# Antibody mutations at the interface with MotY

The starting design was an antibody Fv that lay across the β-sheet and neighboring helices of the OmpA-like domain of MotY, a sodium-type flagellar protein from Vibrio parahaemolyticus.

Target sequence: YSFEDIAFTILHYERQGDQLTKASKKRLAQIADYVRHNQDIDLVLVATYTDSTDGKSESQSLSERRAESLRTYFESLGLPEDRIQVQGYGKRRPIADNGTPIGKDKNRRVVISLGRTQ

Starting design: VH: QVQLVQSGAEVKKPGASVKVSCKASGYTFTRGIMHWVRQAPGQGLEWMGRIALKYGRTKYAPRLQDRVTMTRDTSTSTVYMELSSLRSEDTAVYYCARQLRPRPGSYIEEMYWGQGTTVTVSS VL: DVVMTQSPLSLPVTLGQPASISCKSSQSFYERYPFESLNWFQQRPGQSPRRLIYKISNRDSGVPDRFSGSGSGTDFTLKISRVEAEDVGVYYCMQDIQFPYTFGQGTRLEIK

This is the structural model for those sequences.
């Protein structure tokens, strides 16, 4: 993968629980492997989102739990603590219509961005 | 309880170096990131750099990169900031600040500050 | 370097009334990185700084709920719902997304 191909990635959750889809789990592992093998990647930014199913407070707490789980996952693969930042957005910034199941699927997501030295 | 205790005040002449220590206690020393921030008299805050405590990886503000060195000693739980080629504009209070990710069972970050070390560069 | 601009620089407030401090960045973090982080610090007279807010809206450990943060893009706000006597001091915003990290100039909060 080139940096441009991997520098911005959207991953999706299953409709239930805290599990990423099978395709998203595979992509997450590819991102982690890329960062381990590319020392000029000095920042990994992880933003997590929910759909609109729960209230503001519950959605915020869920997204924060998901964000911290992803930090732990990256650290378990050997990425240093100072290269990772995570943040839960709850149900803010939807990218699709929360009034439809397909739209909710799209909103239940993780956005991973990579920053390079310079 | 997490604490950061800094070394005492220093008076230096232009061209000298200063090495400020910051001793951490109350939590696993290799967890977190130690920042250094300075404040000239009557002025705002300036970020100088950071050191990740696990592996000692550093990032410095470009304006100071040629003059600042940050190190840590895991055996004494102490972080050091050394600033060389001192000038009168380096007169400031120097703070260490420890950024910690949430502890197990919490989702709230913590940040702790040392008491500050006054460095006076007199000509 | 990202320039952080605070307003007002001086903020006299009547005890018990709300206060609001603005911080504007010279560039949007969300447009460049779909990720935003902004911090707020308080420095009481004669004391070390203390972080109040991290990642725009999260209170640091032990920070009272009368402090809240909000914002997006280039515009961020710290609010104090009811100013208390111990809130006197200087407030700084700081960005920690792009190297080097940069602070705003500070806003001095005083009781009328």

Residues are numbered sequentially along each chain. Light-chain CDR-L1 covered the sheet, with Phe35 against target Leu45, Val46 and Gln85 through Gln87. The heavy-chain loops gathered around target Glu81 and Asp82 and reached the helix carrying Arg71 and Glu75.

All structures and binding effects here were computed, and experiments might show something different. Each mutant was compared with its parent, the best design up to that point.

## 1. Heavy-chain Tyr55→Glu

Tyr55, in CDR-H2, only grazed target Pro80. When glutamate was introduced, predicted binding was essentially unchanged, and the parent was kept. The pose shifted, but Glu55 stayed just as peripheral, which probably explains the tolerance.

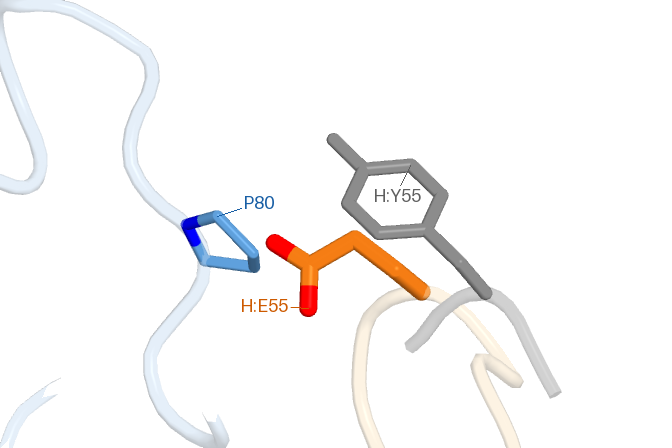
Heavy-chain Tyr55→Glu beside target Pro80, with the old side chain gray, the new one orange and target residues blue. Dashes in these pictures mark polar contacts in a single prediction; the text goes by what most predictions agree on, which may be fewer bonds.

## 2. Light-chain Glu36→His

Glu36, in CDR-L1, formed a salt bridge with target Arg93 and backbone hydrogen bonds with Gln87 and Tyr89. Per the model, histidine probably impaired recognition, and it was dropped. His36 made none of those bonds and only brushed target Leu45 and Tyr89, suggesting that glutamate had anchored the loop.

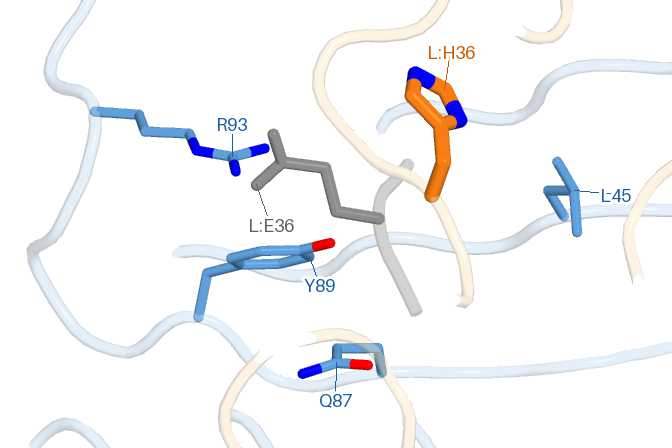
Light-chain Glu36→His with target Leu45, Gln87, Tyr89 and Arg93.

## 3. Heavy-chain Ala52→Arg

Ala52, in CDR-H2, rested against target Asp82. The arginine mutant was predicted to bind far less avidly than the parent and was discarded. It could not be placed reliably on the target. Although arginine complements aspartate in charge, there was probably no room for so long a side chain.

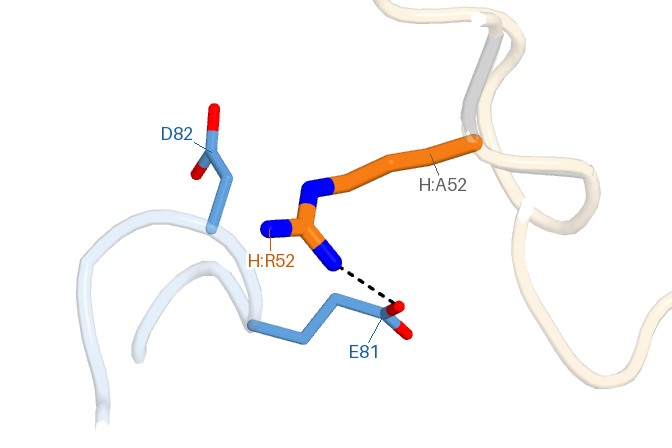
Heavy-chain Ala52→Arg near target Glu81 and Asp82, with the parent overlaid on the mutant's pose.

## 4. Light-chain Pro34→Asn

Pro34, in CDR-L1, lay on target Phe8, Val111 and Ser113 in the sheet. With asparagine in its place, predicted binding improved greatly, and this mutant became the parent.

Asn34 itself touched only Val111, but its neighbors gained contacts: light-chain Tyr33 made a backbone hydrogen bond to target Ser113, and light-chain Glu36 settled against target Tyr89. Heavy-chain Arg57 also formed a salt bridge with target Asp42. Proline restricts the backbone, so removing it may have let the loop fit the sheet better.

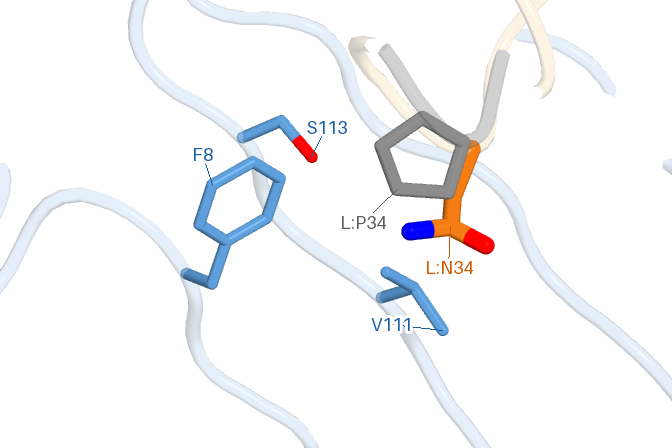
Light-chain Pro34→Asn with target Phe8, Val111 and Ser113.

## 5. Heavy-chain Arg31→Lys

Arg31, in CDR-H1, had marginal contact with target Glu81. In the model, lysine probably left recognition intact, and the parent stayed. Lys31 was equally marginal, as might be expected of a swap that preserved charge at the rim.

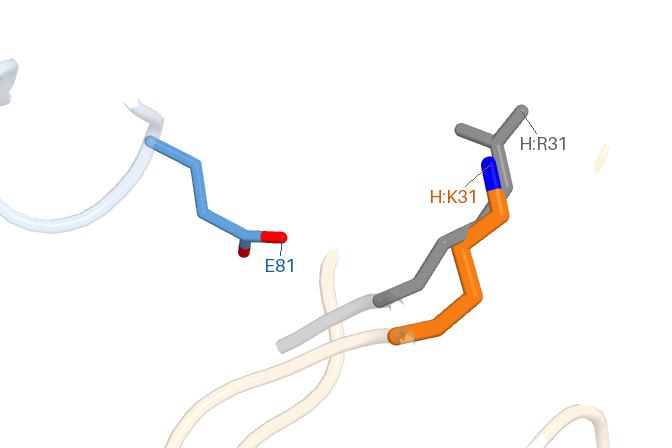
Heavy-chain Arg31→Lys beside target Glu81.

## 6. Heavy-chain Arg57→Glu

Arg57, in CDR-H2, formed salt bridges with target Asp42 and Asp82 while lying against the like-charged Arg83. The glutamate mutant was expected to bind less avidly than the parent and was set aside. Glu57 lost both bridges, leaned on target Pro80 and put a negative charge near Asp82, where repulsion was the likely cost.

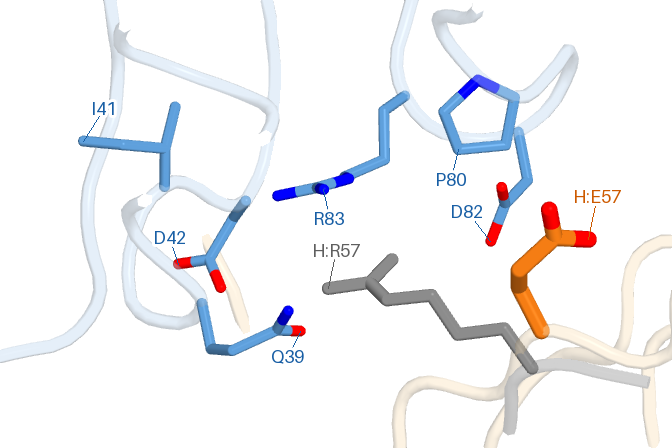
Heavy-chain Arg57→Glu with target Asp42, Pro80, Asp82 and Arg83.

## 7. Heavy-chain Leu53→Phe/Tyr55→Glu and light-chain Asn34→Gly

In CDR-H2, Leu53 had no persistent contact and Tyr55 rested on target Pro80, while light-chain Asn34 touched target Val111. When all three mutations were introduced, modelled binding hardly changed, and the parent was retained.

Phe53 stayed clear of the target, Glu55 sat on Pro80 near Asp82, and Gly34 made a backbone hydrogen bond to target Tyr49. Tolerance of glycine fitted the idea that losing proline mattered more than gaining asparagine, though the three effects could have offset one another.

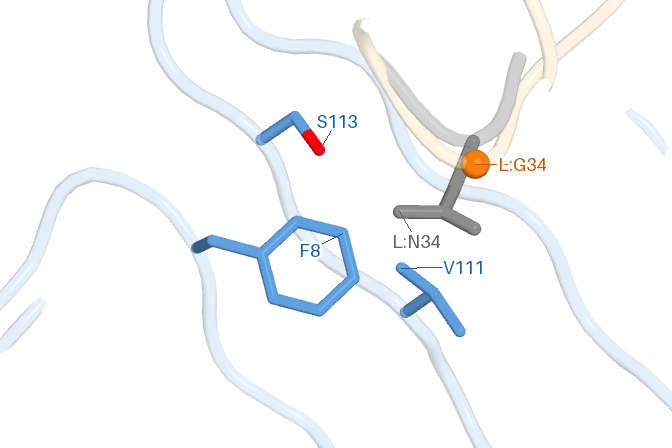
Light-chain Asn34→Gly with target Phe8, Val111 and Ser113.

## 8. Heavy-chain Lys59→Arg

Lys59, in CDR-H2, paired with target Asp42 and hydrogen-bonded to Thr117. According to the model, arginine probably preserved recognition, and the parent stood. Arg59 lost the hydrogen bond but pressed against Asp42 and kept the salt bridge, so either cation seemed adequate.

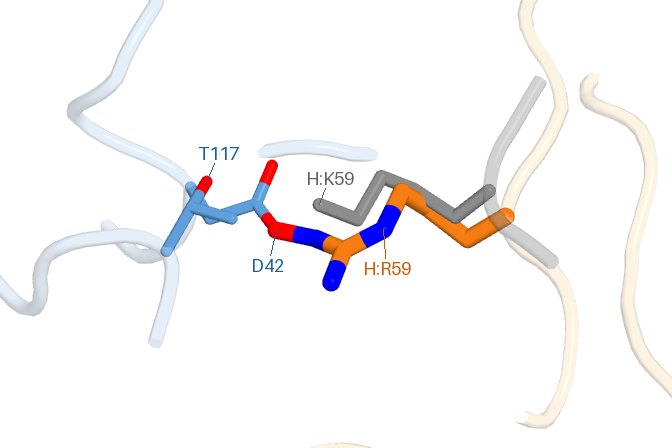
Heavy-chain Lys59→Arg with target Asp42 and Thr117.

## 9. Light-chain Tyr33→Met/Asn34→Gln/Phe99→Arg

Tyr33 contacted target Leu45 and Ser113, Asn34 touched Val111, and Phe99, in CDR-L3, skimmed Asp42. The triple mutant was predicted to bind less avidly than the parent and was not kept.

Met33 preserved both contacts, Gln34 added target Phe8, and Arg99 found no steady partner. Heavy-chain Gly32 lost its bond to target Glu81, among other rearrangements. The local contacts did not explain the decline, and no single mutation could be blamed.

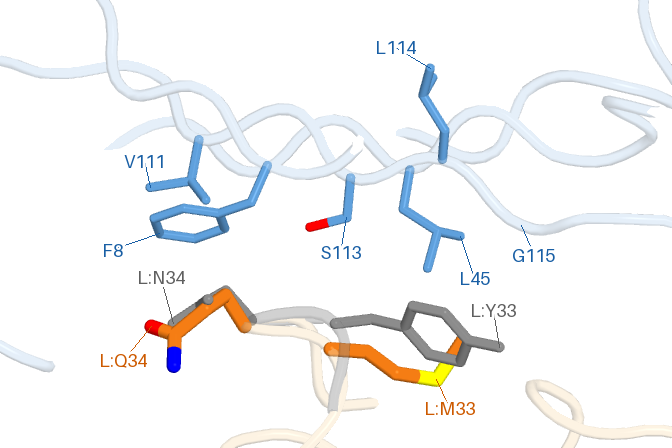
Light-chain Tyr33→Met/Asn34→Gln with target Phe8, Leu45, Val111 and Ser113.

## 10. Heavy-chain Arg57→Tyr

The parent's Arg57 bridged target Asp42 and Asp82. When tyrosine replaced it, predicted binding was about the same, and the parent remained. Tyr57 gave up both salt bridges and lay against target Pro80. The bridges thus seemed dispensable, and the glutamate in mutant 6 had more likely suffered from its negative charge.

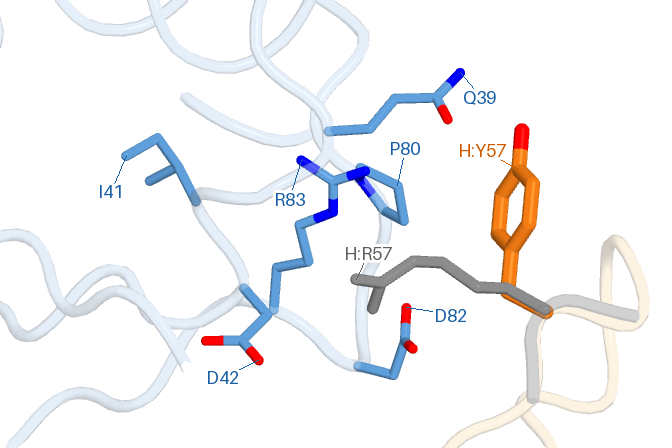
Heavy-chain Arg57→Tyr with target Asp42, Pro80, Asp82 and Arg83.

## 11. Heavy-chain Gly32→Lys/Arg57→Asn and light-chain Lys55→Tyr

Gly32, in CDR-H1, bonded through its backbone to target Glu81, and Arg57 bridged the two aspartates. Lys55, in CDR-L2, bonded to the backbone of target Val86 and touched Gln87, close to Arg71. Per the model, the combination probably left recognition intact, and it was not adopted.

Lys32 kept the backbone bond, Asn57 hydrogen-bonded to Asp82, and Tyr55 retained the Val86 bond while packing against Val86 and Gln87. Removing a positive charge near target Arg71 may have balanced losses elsewhere, including the bridge from heavy-chain Arg101 to target Glu75.

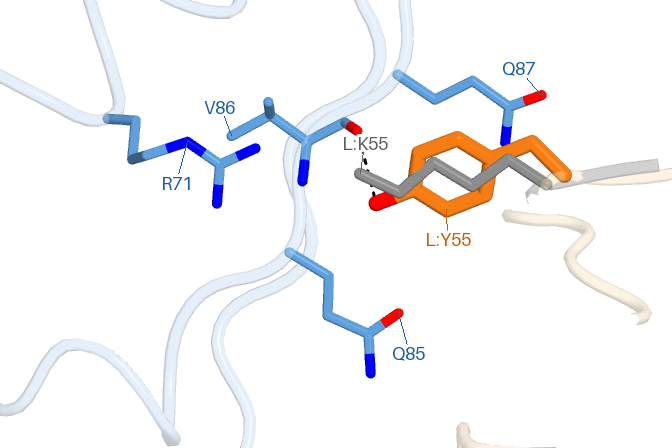
Light-chain Lys55→Tyr with target Arg71, Gln85, Val86 and Gln87.

## 12. Light-chain Tyr33→Phe

Tyr33 lay on target Leu45 and made a backbone hydrogen bond to Ser113. The phenylalanine mutant was expected to bind slightly less avidly, so tyrosine stayed. Phe33 kept both contacts, leaving no clear local reason to prefer the hydroxyl. Distant losses, such as the bond from heavy-chain Gly32 to target Glu81, may have contributed.

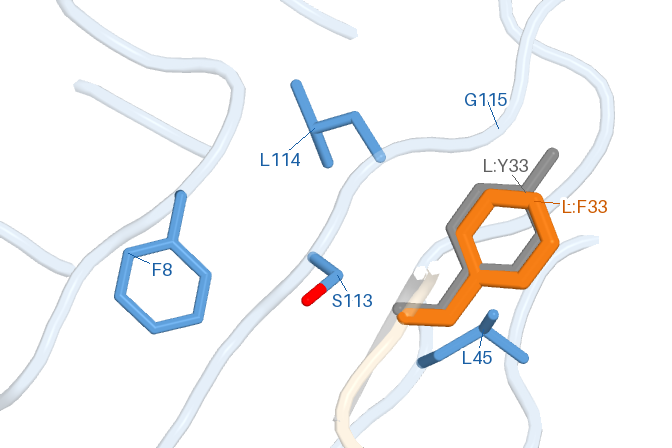
Light-chain Tyr33→Phe with target Phe8, Leu45 and Ser113 through Gly115.

## 13. Heavy-chain Arg57→Lys and light-chain Tyr33→Leu/Asn58→His

Arg57 paired with target Asp42 and Asp82, Tyr33 met Leu45 and Ser113, and Asn58, in CDR-L2, scarcely reached Glu64. When these mutations were introduced, predicted binding weakened, and the parent was kept.

Lys57 lost both bridges yet stayed near the positive target Arg83. Leu33 held tyrosine's contacts, and His58 gained a hydrogen bond to Glu64. Uncompensated repulsion or the loss of tyrosine could have been responsible, but the effects were not separable.

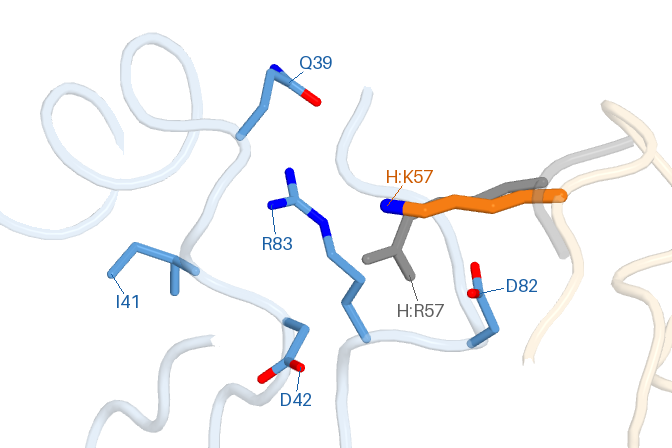
Heavy-chain Arg57→Lys with target Asp42, Asp82 and Arg83.

## 14. Heavy-chain Tyr107→His and light-chain Asp96→His/Ile97→Asn

Tyr107, in CDR-H3, grazed target Glu64. In CDR-L3, Asp96 made a backbone hydrogen bond to target Gln85, and Ile97 brushed Leu43, Leu45 and Gln85. The model indicated that this set probably impaired recognition, and it was dropped.

His107 had no lasting contact, His96 kept the backbone bond, and Asn97 remained near the two leucines. A polar amide may have suited that hydrophobic patch poorly, although it was never tested alone.

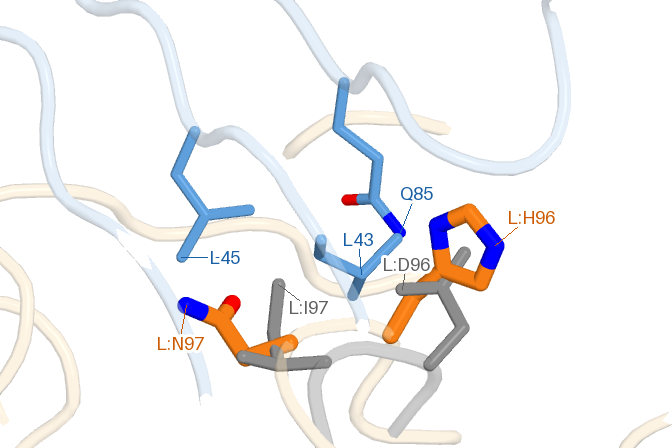
Light-chain Asp96→His/Ile97→Asn with target Leu43, Leu45 and Gln85.

## 15. Heavy-chain Arg101→Tyr

Arg101, in CDR-H3, lay against target Arg71 and formed a salt bridge with Glu75. The tyrosine mutant was predicted to bind more avidly and became the parent.

Tyr101 lost the bridge but packed against target Arg71 and Glu81, while heavy-chain Arg31 gained a salt bridge to Glu81. In this loop, a neutral aromatic ring may have been a better neighbor for Arg71 than another positive charge.

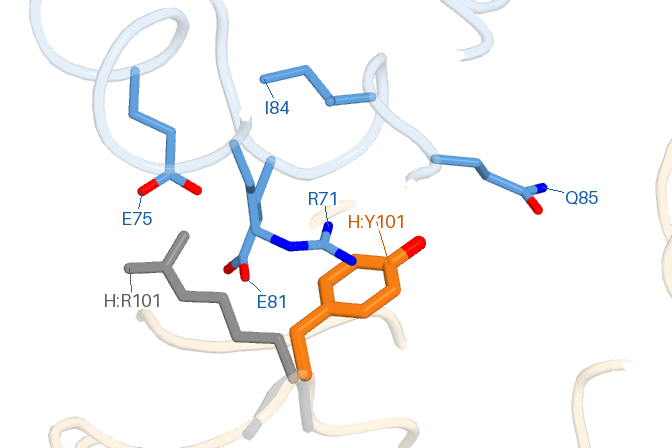
Heavy-chain Arg101→Tyr with target Arg71, Glu75 and Glu81.

## 16. Heavy-chain Tyr101→Arg/Pro102→Leu and light-chain Gln98→Val

Tyr101 touched target Arg71 and Glu81, Pro102 rested on target Glu68, and Gln98, in CDR-L3, had no steady contact. When the three mutations were introduced, predicted binding improved slightly, and they were carried forward.

The restored Arg101 bridged both Glu68 and Glu75, though still beside Arg71, and heavy-chain Tyr107 gained contacts with target Glu64 and Gln87. Neither Leu102 nor Val98 engaged the target consistently. Since tyrosine had outperformed arginine beside Pro102, removing that proline may have let arginine reach a second carboxylate, but no mutant isolated this effect.

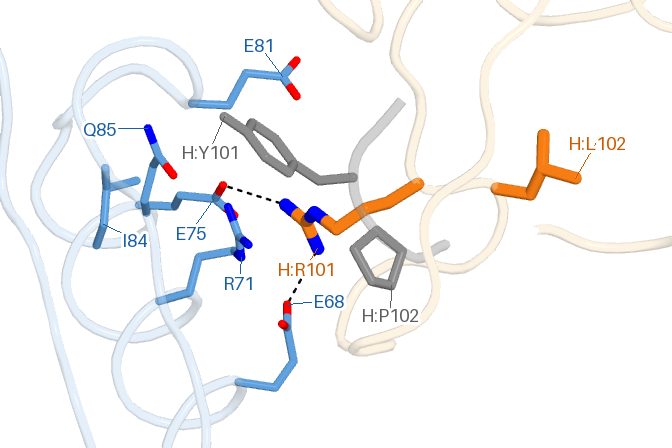
Heavy-chain Tyr101→Arg/Pro102→Leu with target Glu68, Arg71, Glu75 and Glu81.

## What the predictions favored

Mutant 16 was the best design overall, with far better predicted binding than the start. Its net mutations were heavy-chain Pro102→Leu and light-chain Pro34→Asn/Gln98→Val.

Final design: VH: QVQLVQSGAEVKKPGASVKVSCKASGYTFTRGIMHWVRQAPGQGLEWMGRIALKYGRTKYAPRLQDRVTMTRDTSTSTVYMELSSLRSEDTAVYYCARQLRLRPGSYIEEMYWGQGTTVTVSS VL: DVVMTQSPLSLPVTLGQPASISCKSSQSFYERYNFESLNWFQQRPGQSPRRLIYKISNRDSGVPDRFSGSGSGTDFTLKISRVEAEDVGVYYCMQDIVFPYTFGQGTRLEIK

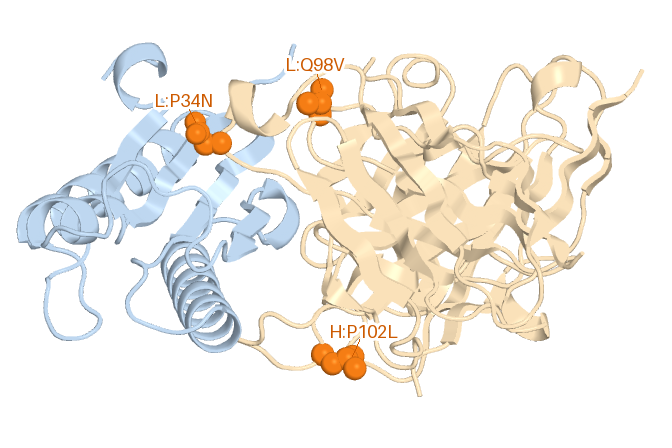
The final complex, with the target pale blue, the binder pale orange and side chains that differ from the start as orange spheres.

On the target's sheet, the predictions favored a light-chain CDR-L1 with tyrosine at 33 over Leu45, asparagine (or possibly glycine) at 34, and glutamate at 36 facing Arg93. Light-chain Tyr30 and Phe35 supplied broad aromatic contact but were never varied.

Around target Asp42 and Asp82, they favored a small residue at heavy-chain 52, arginine or a neutral residue such as tyrosine at 57, and lysine or arginine at 59. Beside target Arg71, heavy-chain 101 did well as tyrosine, or as arginine when it reached both Glu68 and Glu75.

They argued against proline at light-chain 34, replacing light-chain Tyr33 or Glu36, an acid at heavy-chain 57, and a bulky arginine at heavy-chain 52, even though its charge looked complementary.